The starting design, an 84-residue minibinder, lay with its first helix across a largely helical face of a type II toxin-antitoxin system VapC family toxin from a Candidatus Bathyarchaeota archaeon. All structures and binding effects described here were computed, and experiments would be needed to confirm them.

Target sequence: MNTIVVDASIVAKWYIAEDDSEKAIQIRDAYSSGKITISSPTLLIYEIGSTLTKHPSFTSEDSAAAFKSLLDLGLNLRDFTDPQLLGKIFRISRELQVTFYDATYVALAKEYDAKLITADEGLHNKIKEYCNSQLLSEVKPEELIG

Starting binder sequence: DRERRERAAREADIILLRRMGREFQRQLRRLRERRERGGDDDDDDPDDDEAFVRKMYEEFKELFKYLKKSNPELAGYDLEDFLQ

This is the structural model for those sequences.
Amino acid sequence: MNTIVVDASIVAKWYIAEDDSEKAIQIRDAYSSGKITISSPTLLIYEIGSTLTKHPSFTSEDSAAAFKSLLDLGLNLRDFTDPQLLGKIFRISRELQVTFYDATYVALAKEYDAKLITADEGLHNKIKEYCNSQLLSEVKPEELIG
Amino acid sequence: DRERRERAAREADIILLRRMGREFQRQLRRLRERRERGGDDDDDDPDDDEAFVRKMYEEFKELFKYLKKSNPELAGYDLEDFLQ
């Protein structure tokens, strides 16, 4: 069973209709039906919370329901307490000129030898020579299933 | 366990659709208010706000159609259930 890493730009599309939401939903459904595994840093939860709180069309009830749904999905969330992982995150952030937050996703993808899927073209362009990064717009969800 | 994940995914679909319906209604209210504040029915606005709202509705309709194929909880819903 293949493991992939998704960032907040993907998960947000499960709750906010945007470009390529259908592809993001297909990835979620591949996970929920047991065809793939999804891992992400625990940071993901906070990024989604921030996104939902800031979105002008989300009521507090919407945000609470979305957050409960996300937690109930039971993604494999990874903490940063491992000193060796933290060291890699600092190096990646500085060398690739990405934020510390973005570097956590890259480091996790490298640790699992997993594809990192993002909708952020800027991030993808900075990391694509370093890790197995793919833009959501270019994903064929069926190909994620090993 | 898989049941929980699948239920959570189906709930996410309903959350997404409910939010889209509210956003659509919000945009309709803003369109109506701008027309009332302008005080005429003359088409002075070079941008067609109606076209924007219509595009939003078509995207909403297409997403609903897509989600209904895979989400059994939507079998009992019509698009209007999300428009209030």

Along that helix, the binder's Ala12 and Leu16 rested against target Tyr15, while its Asp13 and Arg22 formed salt bridges with target Arg28 and Asp62, respectively. From the second helix, Tyr66 and Leu67 reached the patch formed by target Glu22, Ile25 and Gln26. Each round modified the best design so far, called the parent. Residues below belong to the binder unless identified as the target's.

The first round put phenylalanine in place of Glu59, leucine in place of Phe60 and histidine in place of Asn71, none of which had steady contact with the target. Predicted affinity fell. Phe59 met target Ala17, but Tyr66 lost its packing against target Glu22 and Leu67 left target Ile25, suggesting that the second helix had shifted unfavorably.

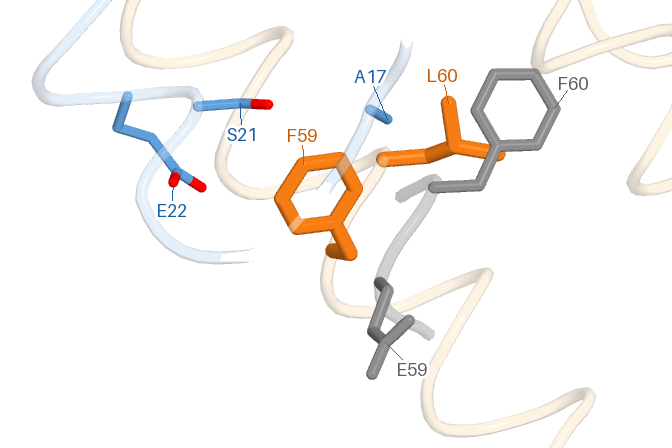
Phenylalanine in place of Glu59 and leucine in place of Phe60 near target Ala17, Ser21 and Glu22, with old side chains gray, new ones orange and target residues blue. Here and below, any dashes link polar atoms that lie close in one sampled model; the text follows the consensus of the predictions, so the two can differ.

Round two tried tyrosine in place of Met20, which rested on target Ala17, and histidine in place of Glu23, which grazed target Ser57. The pair was predicted to be harmless, but offered no gain and was not kept. Tyr20 preserved the methionine's contact and His23 made no steady one, so little had apparently changed.

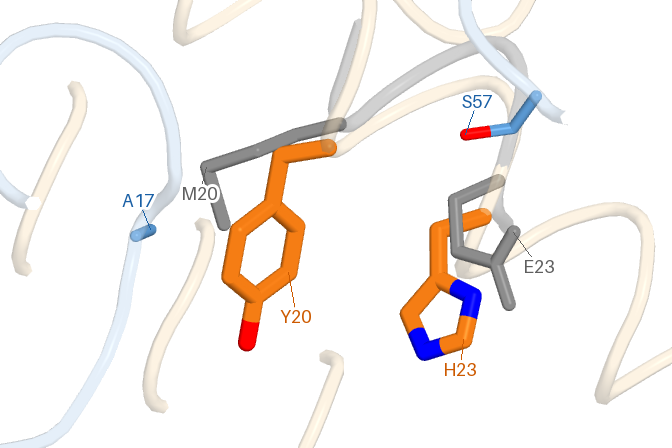
Tyrosine in place of Met20 and histidine in place of Glu23, with target Ala17 and Ser57.

Next came leucine in place of Ala12, against target Tyr15, and lysine in place of Glu62, which had no steady partner. Predicted affinity was far lower. Leu12 additionally reached target Arg28, Ser69 and Leu73, but the hydrogen bond from the Ala8 backbone to target Ser69 disappeared. The larger side chain may have propped the helix away from the surface.

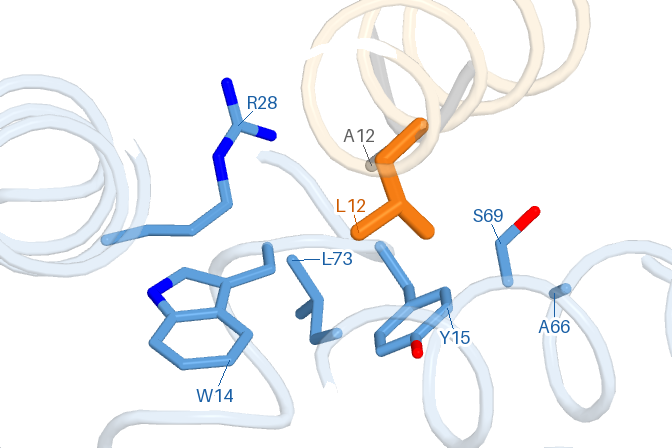
Leucine in place of Ala12, among target Tyr15, Arg28, Ser69 and Leu73.

Round four combined methionine in place of Arg5, which lay against target Tyr31 and Ser32, with serine in place of both Ala12 and Glu23, near target Tyr15 and Ser57, respectively. This variant was expected to be a weaker binder. Met5 kept the packing and Ser12 added a hydrogen bond to target Arg28, so the contacts did not explain the decline.

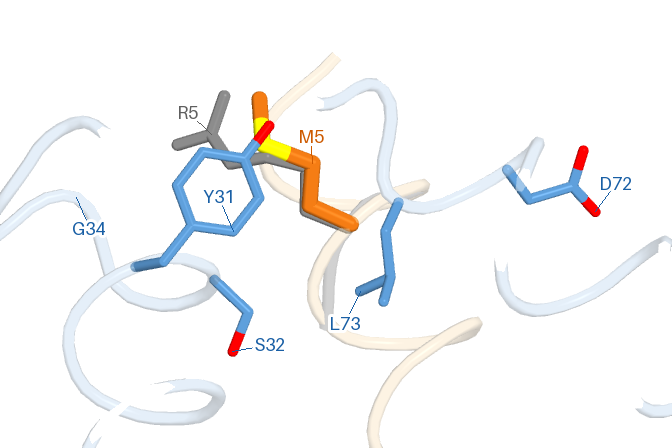
Methionine in place of Arg5, beside target Tyr31 and Ser32.

The fifth round placed lysine in place of Arg5 at the same patch, alanine in place of Asp13, the partner of target Arg28, and aspartate in place of Glu23, near target Ser57. Together they were predicted to impair binding. Lys5 retained the packing and Asp23 hydrogen-bonded to target Ser57, but Ala13 could not form the salt bridge, a plausible source of the loss.

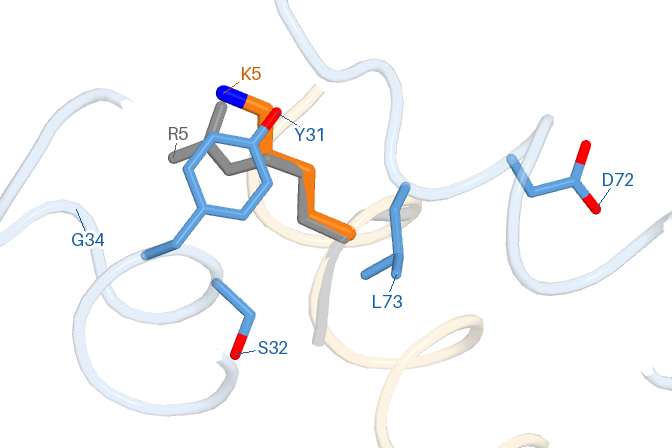
Lysine in place of Arg5, beside target Tyr31 and Ser32.

Round six introduced leucine in place of Ala9, which touched target Arg28, and glutamate in place of Arg22, which paired with target Asp62. Predicted affinity was lower. Leu9 extended to target Ser32 and Leu73, while Glu22 lost the salt bridge and Arg19 took it over. Reversing a charge near an acidic target residue may have outweighed the added packing.

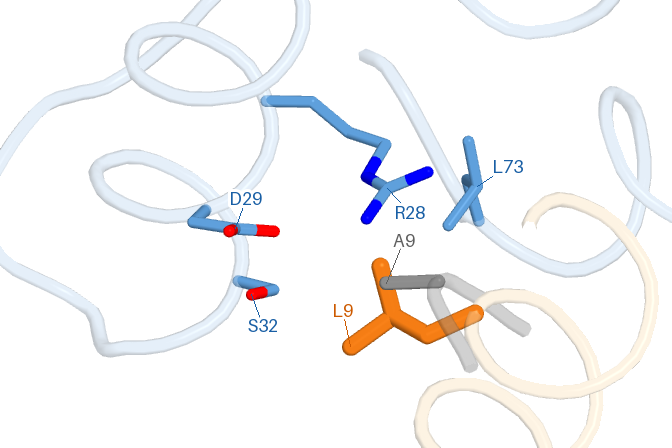
Leucine in place of Ala9, near target Arg28, Ser32 and Leu73.

In round seven, glutamate in place of Ala12 and asparagine in place of Leu16 altered residues resting on target Tyr15, while lysine in place of Leu63 altered one that skimmed target Ala17, Glu22 and Ile25. Predicted affinity fell sharply. No reliable bound arrangement emerged, perhaps because polar groups were costly to bury where nonpolar ones had fitted.

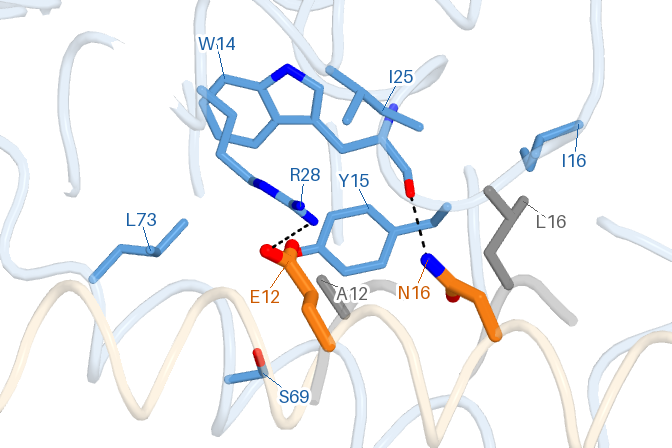
Glutamate in place of Ala12 and asparagine in place of Leu16, near target Trp14, Tyr15 and Arg28.

Round eight put glutamate in place of Arg4, aspartate in place of Arg19 and alanine in place of Leu67. Arg4 had touched target Asp72 and Leu67 target Ile25, while Arg19 had lain against target Ile16 and Phe58 and hydrogen-bonded to target Ser57. Predicted affinity rose, and the variant became the parent. Asp19 hydrogen-bonded to target His55 and the backbone of target Ala17, while still touching target Phe58. A short hydrogen-bond acceptor probably suited these loops, especially as Glu4 now faced a like charge and Ala67 had lost contact, although no substitution was tested alone.

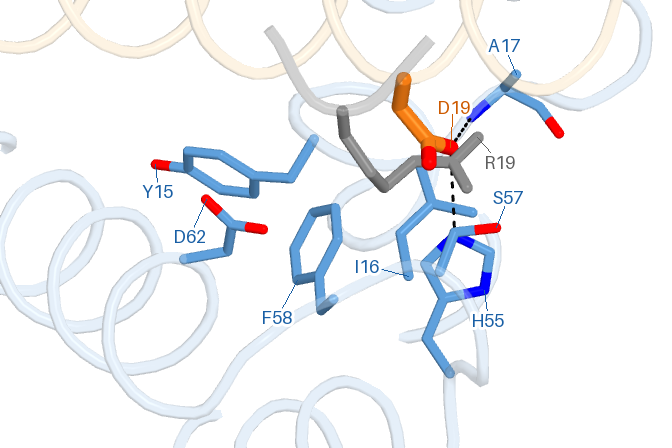
Aspartate in place of Arg19, among target Ala17, His55, Ser57 and Phe58.

This parent then received methionine in place of Arg5, on target Tyr31 and Ser32, histidine in place of Ala12, on target Tyr15 and Arg28, and aspartate in place of Glu62, which brushed target Glu22. The combination was predicted to be very harmful. The binder could not be placed with confidence, possibly because a ring did not fit the space that had held a methyl group.

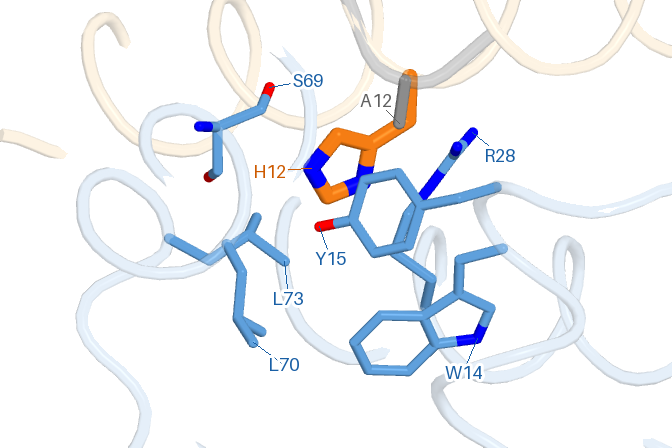
Histidine in place of Ala12, among target Tyr15, Arg28 and Leu73.

Round ten tested asparagine in place of both Glu11 and Tyr66, with tyrosine in place of Arg22. Glu11 had grazed target Ser69, Arg22 had paired with target Asp62, and Tyr66 had covered target Ile25 and Gln26 while hydrogen-bonding to target Asp29. The result was expected to be a weaker binder. Asn66 made no steady contact, and Tyr22 traded the salt bridge for packing on target Ser57. Either loss could have been responsible.

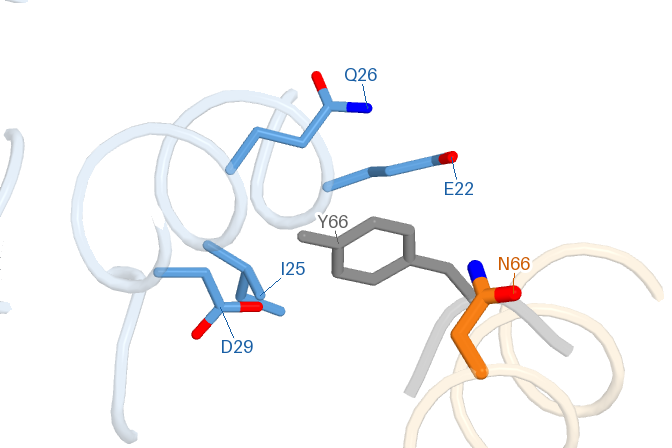
Asparagine in place of Tyr66, near target Ile25, Gln26 and Asp29.

The eleventh round used lysine in place of Glu4, which sat close to the like charge of target Asp72, and valine in place of Leu63, which rested on target Glu22 and Ile25. These were predicted to improve binding, and both were carried forward. Lys4 formed a salt bridge with target Asp72, plausibly turning repulsion into attraction. The smaller Val63 settled against target Ser21 and Glu22, and Lys55 gained a salt bridge with target Asp19, so a better-seated second helix may also have contributed.

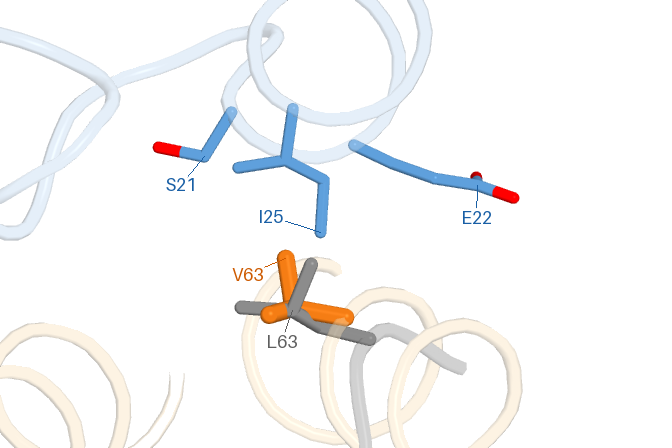
Valine in place of Leu63, beside target Ser21, Glu22 and Ile25.

Round twelve put leucine in place of both Ala9 and Ala12, which bordered target Arg28, and arginine in place of Ile15, which nestled among target Tyr15, Phe58, Ala65 and Ala66. Predicted affinity was far below that of the new parent. No trustworthy complex was obtained, and crowding of the helix's contact face by larger side chains was a likely cause.

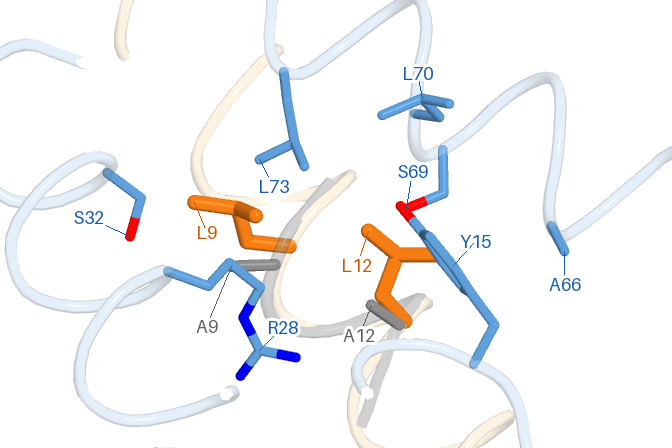
Leucine in place of Ala9 and Ala12, overlaid on the parent's pose near target Tyr15, Arg28 and Leu73.

Arginine in place of Ile15 recurred in round thirteen, with glutamine in place of Glu6, which skimmed target Ser32 and Ser33, and arginine in place of Asp19, which bonded to target Ala17 and His55. Predicted affinity fell steeply. Gln6 touched target Ser32, Arg15 retained only target Ala65, and Arg19 turned toward target Ser57 and Asp62. Ala12 also lost its packing, suggesting that the long cationic side chains had unseated the helix.

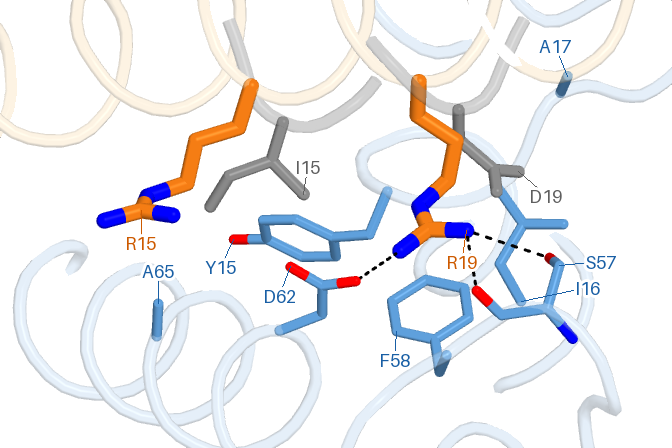
Arginine in place of Asp19 and Ile15, near target Ser57, Phe58, Asp62 and Ala65.

Round fourteen joined arginine in place of Ile15, in its nonpolar patch, with phenylalanine in place of both Glu23 and Glu59. In this parent Glu23 touched target Ala17 and hydrogen-bonded to target Ser57, while Glu59 bonded to the backbone of target Ser21 and Glu22. The set was predicted to impair binding severely. Its position on the target was uncertain, but phenylalanine could not have made those hydrogen bonds, and Arg15 was again a suspect.

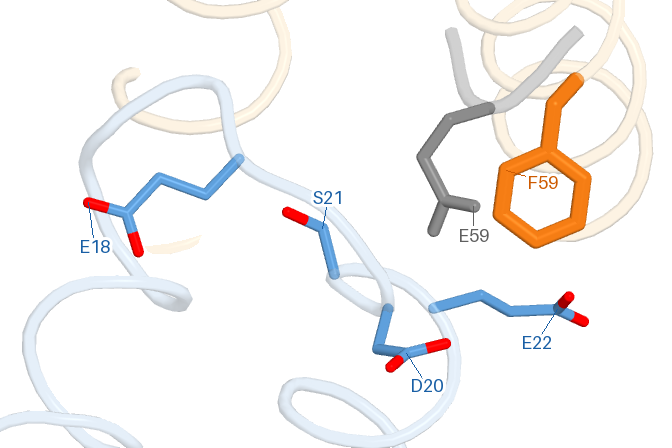
Phenylalanine in place of Glu59, overlaid on the parent's pose near target Asp20, Ser21 and Glu22.

In round fifteen, lysine in place of Arg2 and isoleucine in place of Glu6 changed residues beside target Ser33, and glutamine in place of Glu23 changed a partner of target Ser57. Predicted affinity was about the same, and the parent was retained. Lys2 still touched target Ser33 without bonding to its backbone, Ile6 only grazed target Ser32, and Gln23 kept the bond to target Ser57. These peripheral positions appeared fairly tolerant.

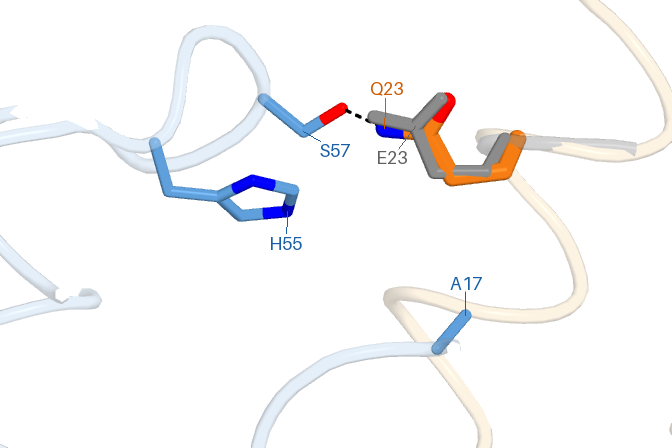
Glutamine in place of Glu23, near target Ala17, His55 and Ser57.

Round sixteen returned to leucine in place of Ala12, on target Tyr15 and Arg28, alongside phenylalanine in place of Glu23, on target Ala17 and Ser57. The pair was predicted to be harmful. Phe23 kept the packing but not the hydrogen bond. As in round three, Leu12 touched more of the target while the Ala8 backbone lost its bond to target Ser69, again suggesting that bulk prevented a close approach.

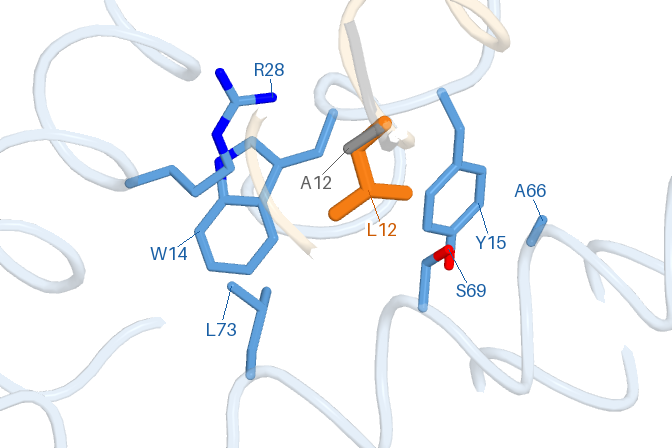
Leucine in place of Ala12, with target Tyr15, Arg28, Ser69 and Leu73.

Round seventeen put phenylalanine in place of Leu16, which lay on target Trp14, Tyr15 and Ile16, and asparagine in place of both Arg5 and Glu59. Arg5 had packed against target Tyr31, Ser32 and Leu73, and Glu59 had bonded to the backbone of target Ser21 and Glu22. This design was expected to be a much weaker binder. Phe16 reached further and Asn5 found hydrogen bonds, but Asn59 lost the backbone bonds and Lys55 parted from target Asp19. Loosening of the second helix, or crowding by the ring, may have outweighed the gains.

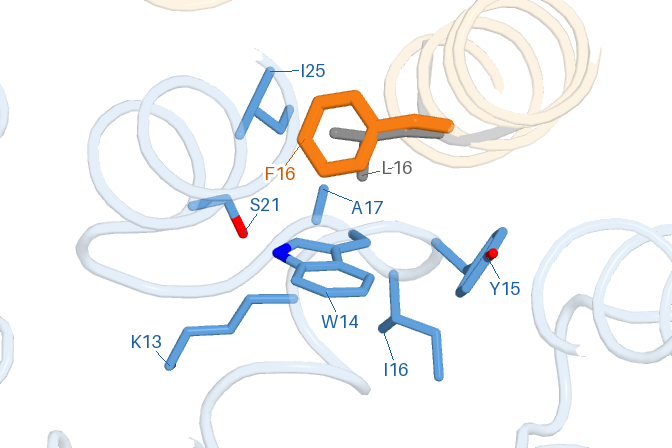
Phenylalanine in place of Leu16, among target Trp14, Tyr15, Ile16, Ser21 and Ile25.

The best design was therefore that of round eleven, with lysine in place of Arg4, aspartate in place of Arg19, valine in place of Leu63 and alanine in place of Leu67. Its predicted affinity was far higher than that of the starting design, and its interface was modelled with confidence.

Final binder sequence: DREKRERAAREADIILLRDMGREFQRQLRRLRERRERGGDDDDDDPDDDEAFVRKMYEEFKEVFKYAKKSNPELAGYDLEDFLQ

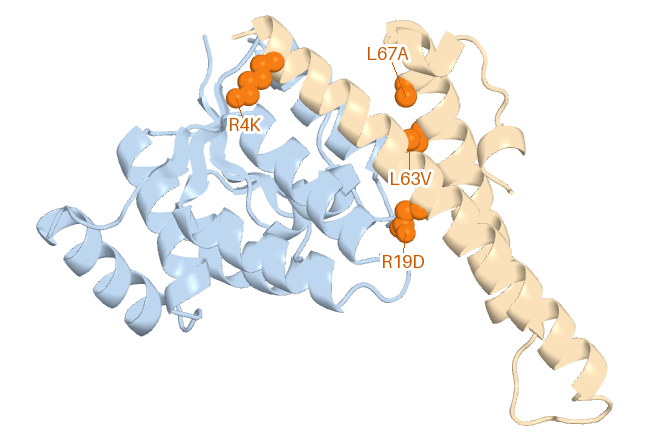
The final complex, with the target pale blue, the binder pale orange and side chains that differ from the start as orange spheres.

Overall, the predictions favored a closely seated first helix, with alanines at positions 8, 9 and 12 and the aliphatic Ile15 and Leu16 around target Tyr15. Around this core they favored complementary polar groups: Lys4 for target Asp72, Asp13 for target Arg28, Arg22 for target Asp62, and the short Asp19 for target His55 and the backbone of target Ala17. On the second helix, the preferred design had Glu59 accepting backbone hydrogen bonds, a compact Val63, and Tyr66 covering target Ile25 and Gln26. Because substitutions always came in groups, these individual preferences remained inferences. The predictions argued against enlarging Ala12, placing arginine at position 15, or giving up established salt bridges and backbone hydrogen bonds for extra packing.